# Substitutions in a minibinder against a MerR family regulator

The target was a MerR HTH family regulatory protein from Bosea thiooxidans.

Target sequence: MEQARKYLGATPELMTSLHRAGLIEPFVRRNVQQKTGVHLYSKKDLDRPLSDLYSNFQDSEINQLTATNIMQTAKRANRSQVEVIKLILAGKLRNVWRRQNQSGIPALLFDASEVRSLLHKPQNVHTIGRVAEILRSTRSVVKALIKEGIFSTGTVPHIVSSKPIVVIPAPELAQFRREVCTIFDLARETGVHYSRVKRAIQAAEIEPALRSDRFSVDFYRRSELAYITVK

Starting binder sequence: MDEDFKFYVEFLKFLLKFSKILKEYLKKFSSDPFSPFGKKLQKAYDAAENLIEAMYLYDTERIAKNLKKFIEAFEEFIKAA

The predicted pose of the binder on its target:
């Protein structure tokens, strides 16, 4: 393990974390029945993880102002070095450089701001403010929709306080937009003035599925609007 | 901890305190939420919350957008006070 650790240029803690995460595999595993059991690594077992780390390597000039090593990058991101390595292996980083006169993990350089952004941004969710923006509405409308159980919610951690931030699954927002709209949505989608859309809905005697007295805006079912021709 | 991240954390702490103050003012003036002052207070509170959410997620595009909206809403609110 010590020779393998030095070959990768890893700290003892990083080496242990890489092993626990399954990112490296020894050819002779420590056997709990063996009193002398230690992990043995071949050069091939270490070269494969290194090749994977370099697979998206940029052959561009290192940005001297932004490039940082893995230790500083992880510190600036307030995350572990293993999490940074996982980003490389997933192919999610645009900015990865290799310092030519070094080998192993110390040769890797990153944009710490990119890494911070990727490690803290949850995927496939929206905040209340983002949902309000997409719906062209307000936070109060979105909170009312949550209260009535139309959107489910989760929370995400953040780096400064224990206060959870509420998020809504992106697929639920997409389904909501497929099923309902406001008069303003329909006017925008059809290119027809709001007042003409409103009169067409009133003439067809179509009632809101979600009423403005509860939600501050009327939402109509798109299926009920399918036969209204508005030009 | 680098100096850019220290500033980010301190600004986020400021926004959290500011948003709490705006929320308390909204409760105090809830009887007239449709007044020009009440509308501007609500707009400033919503802008602060949107910016906080963007900062929690490191969403740089939304941080820039919501910072502009927050400054505008705050200026309008101060002029109304």
């Amino acid at each position: 393990m010590e020779q393998a650790r030095k070959y990768l240029g890893a700290t003892p803690e990083l080496m242990t974390s890489l092993h626990r995460a399954g990112l490296i595999e020894p050819f002779v595993r420590r056997n709990v029945q063996q009193k002398t059991g230690v992990h043995l690594y071949s050069k091939k077992d270490l070269d494969r993880p290194l090749s994977d780390l370099y697979s998206n390597f940029q052959d561009s000039e290192i940005n001297q102002l932004t490039a940082t090593n893995i230790m500083q990058t992880a510190k600036r991101a307030n995350r572990s070095q293993v999490e940074v390595i996982k980003l490389i292996l997933a192919g999610k980083l645009r900015n990865v450089w290799r310092r030519q006169n070094q080998s192993g993990i110390p040769a890797l350089l990153f944009d710490a701001s990119e890494v911070r952004s990727l490690l803290h941004k949850p995927q496939n969710v929206h905040t209340i403010g983002r949902v309000a923006e997409i719906l062209r509405s307000t936070r109060s409308v979105v909170k009312a929709l949550i209260k009535e159980g139309i959107f489910s919610t989760g929370t995400v951690p953040h780096i400064v306080s224990s206060k959870p931030i509420v998020v809504i699954p992106a697929p639920e927002l997409a389904q909501f937009r497929r099923e309902v709209c406001t008069i303003f949505d329909l006017a925008r989608e059809t290119g027809v003035h709001y007042s003409r859309v409103k009169r067409a809905i009133q003439a067809a005697e179509i009632e809101p599925a979600l009423r403005s007295d509860r939600f501050s805006v009327d939402f109509y079912r798109r299926s009920e609007l399918a036969y209204i021709t508005v030009k | 901890m680098d100096e850019d991240f220290k500033f980010y954390v301190e600004f986020l702490k400021f926004l959290l305190k500011f948003s709490k103050i705006l929320k308390e003012y909204l409760k105090k003036f809830s009887s007239d939420p449709f007044s020009p002052f009440g509308k501007k207070l609500q707009k400033a509170y919503d802008a602060a919350e949107n910016l906080i959410e963007a900062m929690y997620l490191y969403d740089t595009e939304r941080i820039a957008k919501n910072l502009k909206k927050f400054i505008e809403a705050f200026e309008e609110f101060i002029k109304a006070a």

All structures were computed, and every effect on binding is a prediction rather than a measurement.

## D2Y+D46E+N50D

In the starting binder, Asp2 on helix 1 formed a salt bridge with target Arg76. On helix 2, Asp46 lay against target Arg139 and Asn50 hydrogen-bonded to it. In predicted binding, D2Y+D46E+N50D fell far short of the starting design, which remained the current lead. The candidate could not be placed reliably on the target, leaving the cause unresolved.

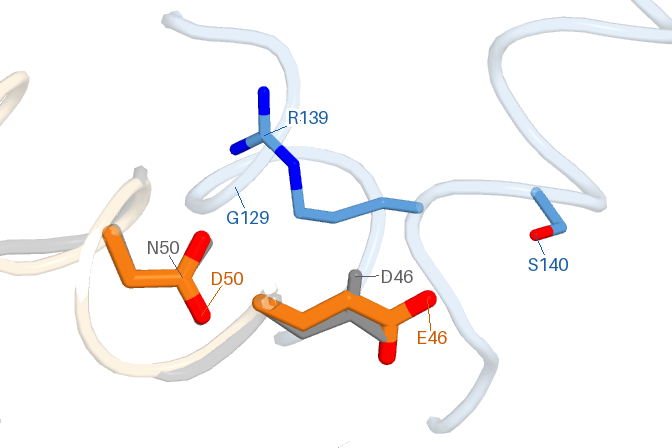
N50D and D46E overlaid on the earlier pose, with old side chains gray, new ones orange, and target Gly129, Arg139 and Ser140 blue. The close-ups each come from a single predicted structure, whose polar contacts are dashed; the text goes by what most predictions agree on, which may be fewer bonds.

## F5I+N50L+Y58Q

Binder Phe5 touched target Arg116 and Ile159, and binder Asn50 hydrogen-bonded to target Arg139. The binder's loop residue Tyr58 rested against target Arg116, Ser117, His120 and Ile159. Per the model, F5I+N50L+Y58Q probably lowered affinity greatly, and it was discarded. No dependable binding arrangement emerged. Losing aromatic surface and a hydrogen-bonding amide may both have contributed.

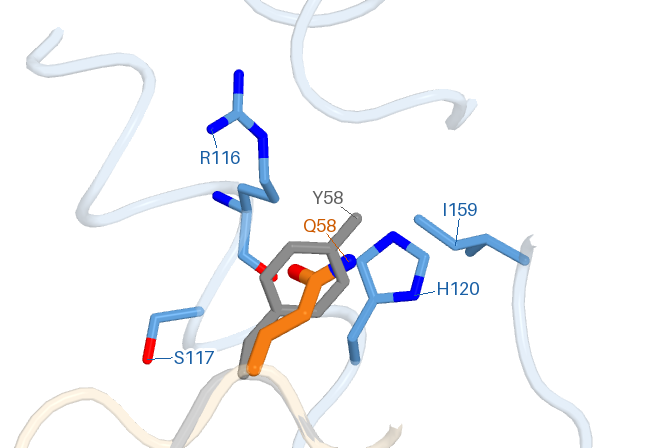
Y58Q overlaid on the earlier pose, beside target Arg116, Ser117, His120 and Ile159.

## Y56A

Tyr56, on binder helix 2, contacted target His158 and Ile165. The Y56A variant was predicted to bind more tightly and became the current lead. Alanine kept these contacts, while binder Leu12 gained packing against target His158 and Ile159. Removing the bulky ring may have let this target loop settle closer to helix 1.

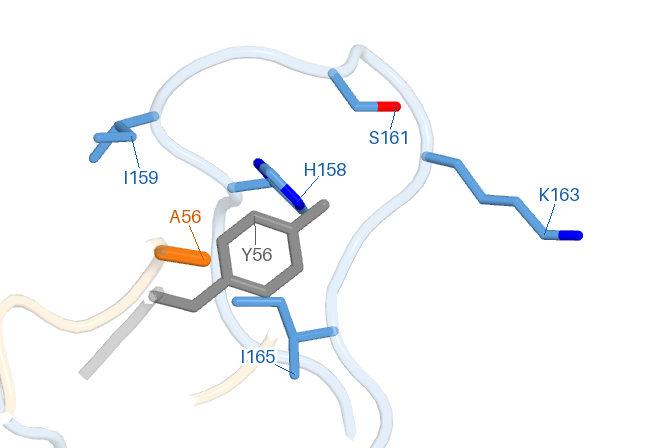
Y56A with target His158, Ile159 and Ile165.

## L57M

Binder Leu57, at the end of helix 2, sat against target Pro122 and Ile165. L57M was modelled as about equally effective a binder as the current lead and was not adopted. Methionine additionally reached target Thr127 and Val156, but binder Tyr58 lost its backbone hydrogen bond to target Ser117 and its contact with target Ile159. These changes may have cancelled out.

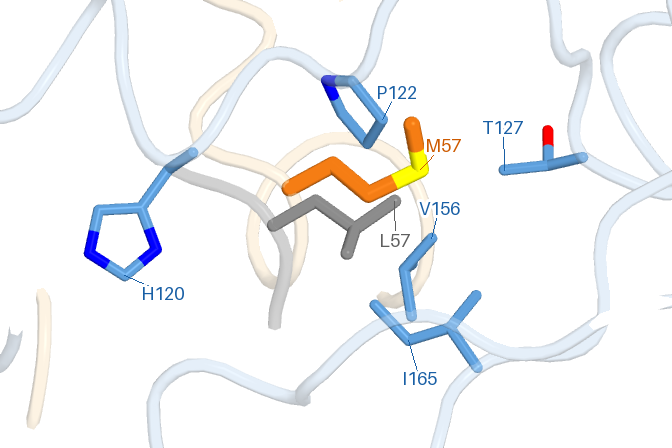
L57M among target Pro122, Thr127, Val156 and Ile165.

## A47S

Ala47, on binder helix 2, had no persistent contact with the target. The A47S variant's predicted grip was essentially no tighter or looser than before, so alanine stayed. Serine did not engage the target either, which probably explains why the added hydroxyl mattered little.

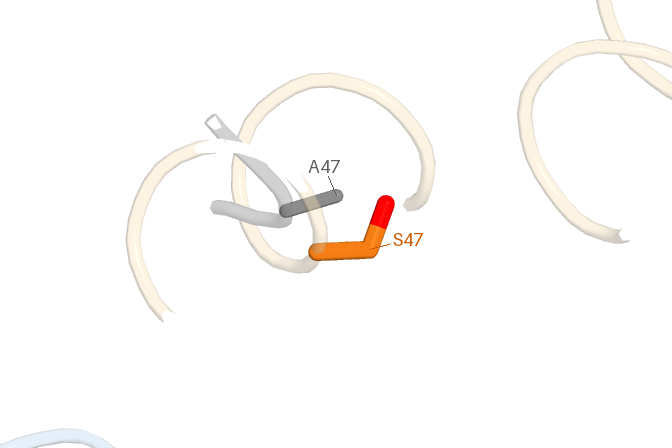
A47S, with no target residue near enough to show.

## D2E+F5E+L12I

On helix 1 of the current lead, Asp2 only grazed target Arg76, Phe5 no longer made a stable contact, and Leu12 packed against target His158, Ile159 and Val160. D2E+F5E+L12I outperformed the current lead in predicted binding and replaced it.

Binder Glu2 had no lasting partner, and Glu5 just brushed target Arg116. Binder Ile12 retained target Ile159 and Val160, while binder Ala56 lost target Ile165. These contacts did not explain the gain. Extra negative charge may have suited the arginine-rich site, but no substitution was tested alone.

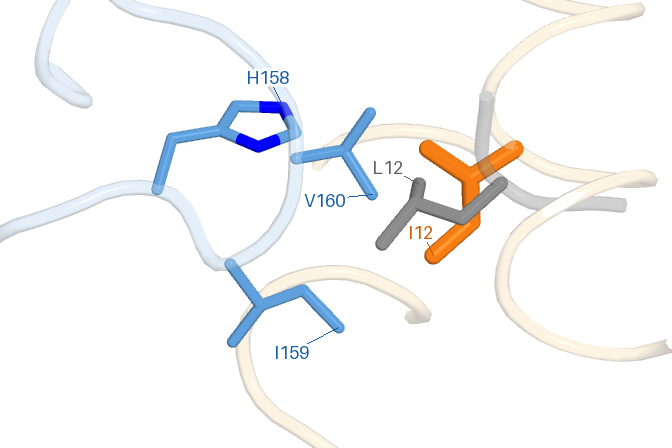
L12I beside target His158, Ile159 and Val160.

## A80V

Ala80, at the end of binder helix 3, lay outside the interface. According to the model, A80V probably left affinity about unchanged, and it was not kept. Valine also lacked a target partner, so its larger hydrophobic surface presumably went unused for binding.

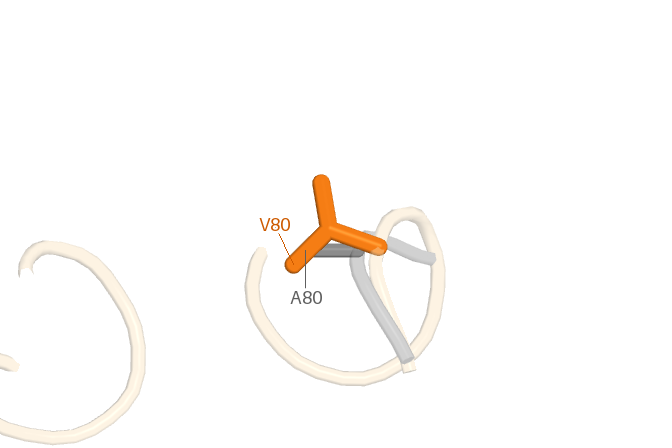
A80V, with no target residue close enough to draw.

## D4E

Asp4, on binder helix 1, did not consistently touch the target. The D4E variant was predicted to bind about as tightly as the current lead, which was retained. Glutamate preserved the charge, and its longer reach produced no stable contact.

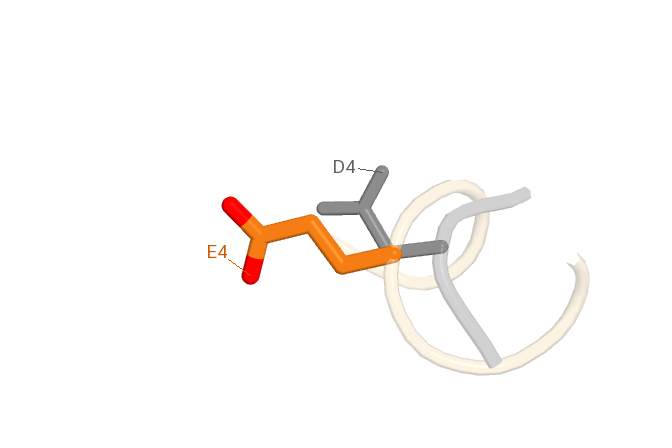
D4E, with no target residue within drawing range.

## Y58E

Binder Tyr58 lay against target Arg116, His120 and Ile159, with a backbone hydrogen bond to target Ser117. Y58E was a weaker predicted binder than the current lead and was dropped. Glutamate formed a salt bridge with target Arg116 and still touched Ile159, but lost His120 and Ser117, and hydrophobic contacts shifted elsewhere. A charge pair apparently could not replace the ring's broad packing and the backbone bond.

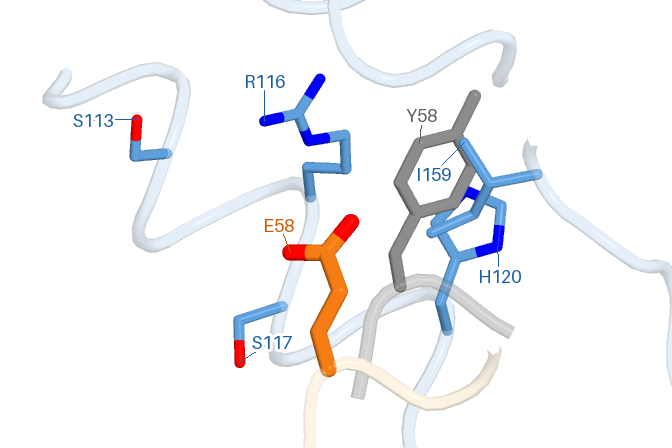
Y58E with target Arg116, Ser117, His120 and Ile159.

## Y45S+K69R+A81V

Binder Tyr45 and Ala81 had no regular target partners, while Lys69 on helix 3 lightly touched target Glu133. The computed grip of Y45S+K69R+A81V was much the same as before, and the current lead stood. Binder Arg69 formed a salt bridge with target Glu133, but binder Lys65 stopped packing against that glutamate, suggesting a trade with little net benefit.

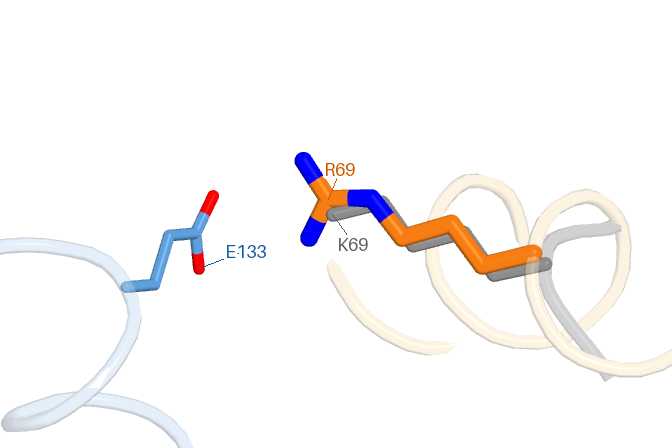
K69R beside target Glu133.

## D4E+I12G+F37A

Binder Ile12 contacted target Ile159 and Val160, whereas binder Asp4 and Phe37 made no sustained target contact. D4E+I12G+F37A underperformed the current lead in predicted binding and was set aside. Gly12 scarcely reached target Val160. New contacts, including a salt bridge from binder Glu4 to target Arg76, did not compensate.

Because D4E alone had been neutral, the other substitutions were the likelier causes. Glycine removes hydrophobic packing and tends to destabilize helices, and losing Phe37 may have weakened the binder's fold.

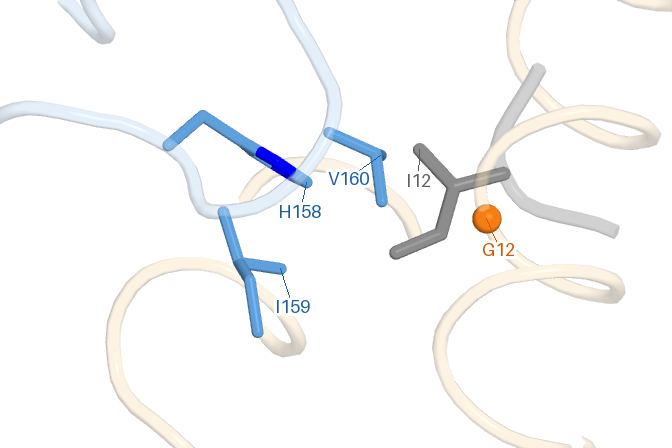
I12G with target His158, Ile159 and Val160.

## Y8W+E53H+A56I

Binder Tyr8 touched target Ile159, and binder Ala56 touched target His158. Binder Glu53 hydrogen-bonded to target Thr127 and the Gly129 backbone, and formed a salt bridge with target Arg139. The model indicated that Y8W+E53H+A56I probably reduced affinity sharply, and it was rejected. Its position on the target was uncertain. Histidine could not reproduce the glutamate's salt bridge, and the larger residues at 8 and 56 may have crowded the target loop.

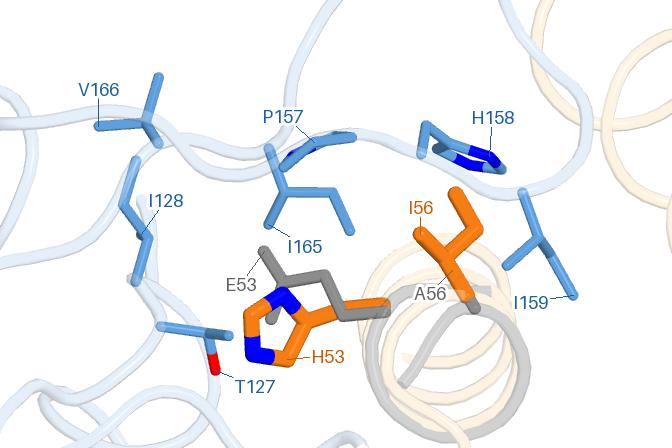
E53H and A56I overlaid on the earlier pose, near target Thr127, His158 and Ile165.

## K65R

Lys65, on binder helix 3, packed against target Glu133 and formed a salt bridge with it. The K65R complex was expected to hold about as tightly as that of the current lead, so lysine remained. Arginine kept the bridge, and binder Asn66 gained a hydrogen bond to the same glutamate. An unfavorable approach to target Arg130 moved from binder Arg62 to Arg65, probably leaving the charge balance similar.

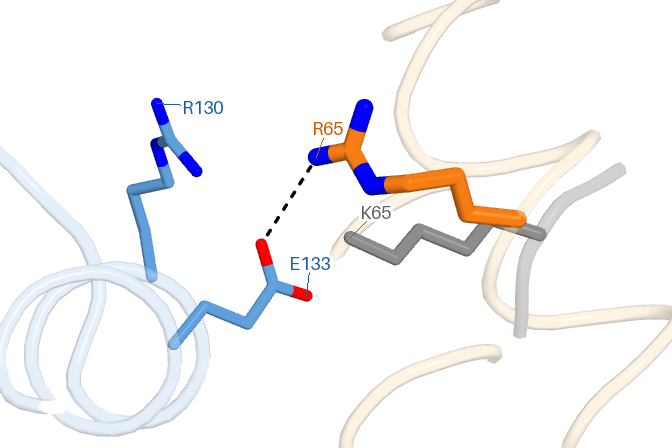
K65R with target Arg130 and Glu133.

## L16N+E53W+Y58N

Binder Leu16 rested on target Val160. Binder Glu53 engaged target Thr127, Gly129 and Arg139, and binder Tyr58 covered the patch around target His120. L16N+E53W+Y58N was a far weaker binder in the prediction and was not carried forward.

The binder adopted a different pose. Its Asn16 met target Asn56, Leu89 and Ala90, its Trp53 lay on target Lys92, and its Asn58 skimmed target Lys86. Removing hydrophobic and charged anchors together probably cost it the original fit.

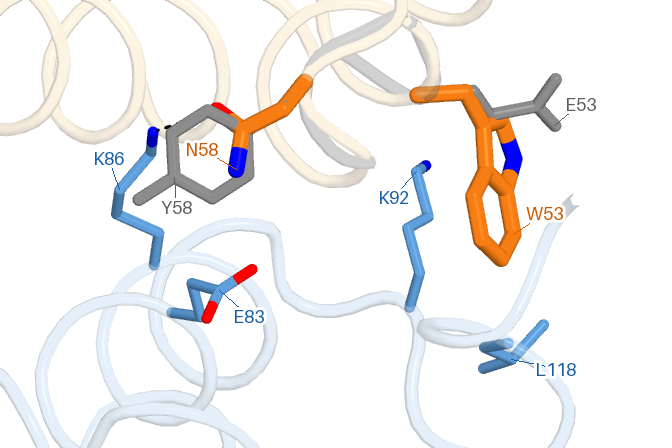
E53W and Y58N, with the old binder overlaid on the new pose near target Glu83, Lys86, Lys92 and Leu118.

## G38F+A56Y+R62G

Binder Gly38 lay outside the interface, and Ala56 touched target His158. Binder Arg62 formed a salt bridge with target Glu133 while lying against the like-charged target Arg130. The predicted grip of G38F+A56Y+R62G was looser than before, and the current lead was kept.

Binder Tyr56 contacted target His158, Val160 and Ile165 and hydrogen-bonded to Ser162, but binder Leu16 lost target Val160. Neither Phe38 nor Gly62 engaged the target. The result agreed with the earlier preference for alanine at 56, although the lost salt bridge or the bulk of Phe38 could also have contributed.

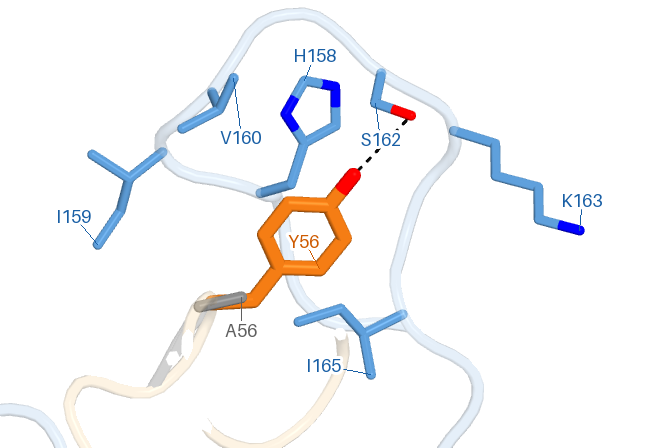
A56Y among target His158, Val160, Ser162 and Ile165.

## Final design and predicted preferences

The best design carried D2E+F5E+L12I+Y56A. It was predicted to bind far better than the starting design, and its interface was modelled with confidence.

Final binder sequence: MEEDEKFYVEFIKFLLKFSKILKEYLKKFSSDPFSPFGKKLQKAYDAAENLIEAMALYDTERIAKNLKKFIEAFEEFIKAA

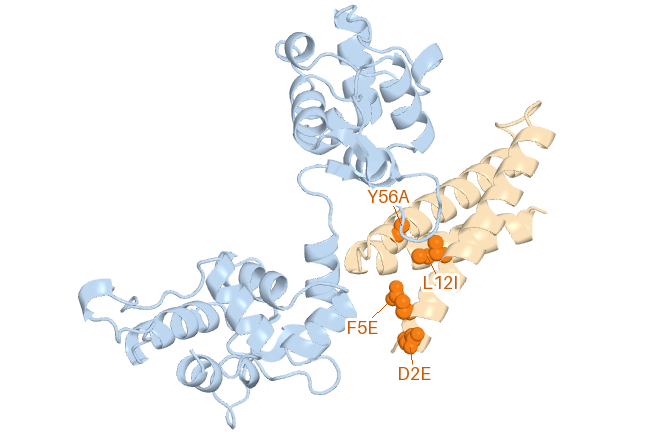
The final complex, with the target pale blue, the binder pale orange and side chains that differ from the start as orange spheres.

The predictions favored a hydrophobic face against target Ile159 and Val160, supplied by binder Tyr8, Ile12 and Leu16 with packing from Lys13. They preferred small alanine to tyrosine at binder position 56, beside target His158, and aromatic tyrosine to glutamate at 58, against target Arg116 and His120. Leucine and methionine served similarly at 57.

The favored polar surface centered on acidic binder Glu53, facing target Thr127, Gly129 and Arg139, with binder Asp46, Glu49 and Asn50 also contacting that arginine. Basic residues at binder positions 62 and 65 paired with target Glu133.

The predictions argued against bulk at 56, glycine at 12 and replacement of Asn50, Glu53, Tyr58 or Arg62, although among these positions only 56 and 58 were tested individually. Conservative substitutions outside the interface made little difference, and added contacts or salt bridges did not reliably improve predicted binding when existing packing was lost.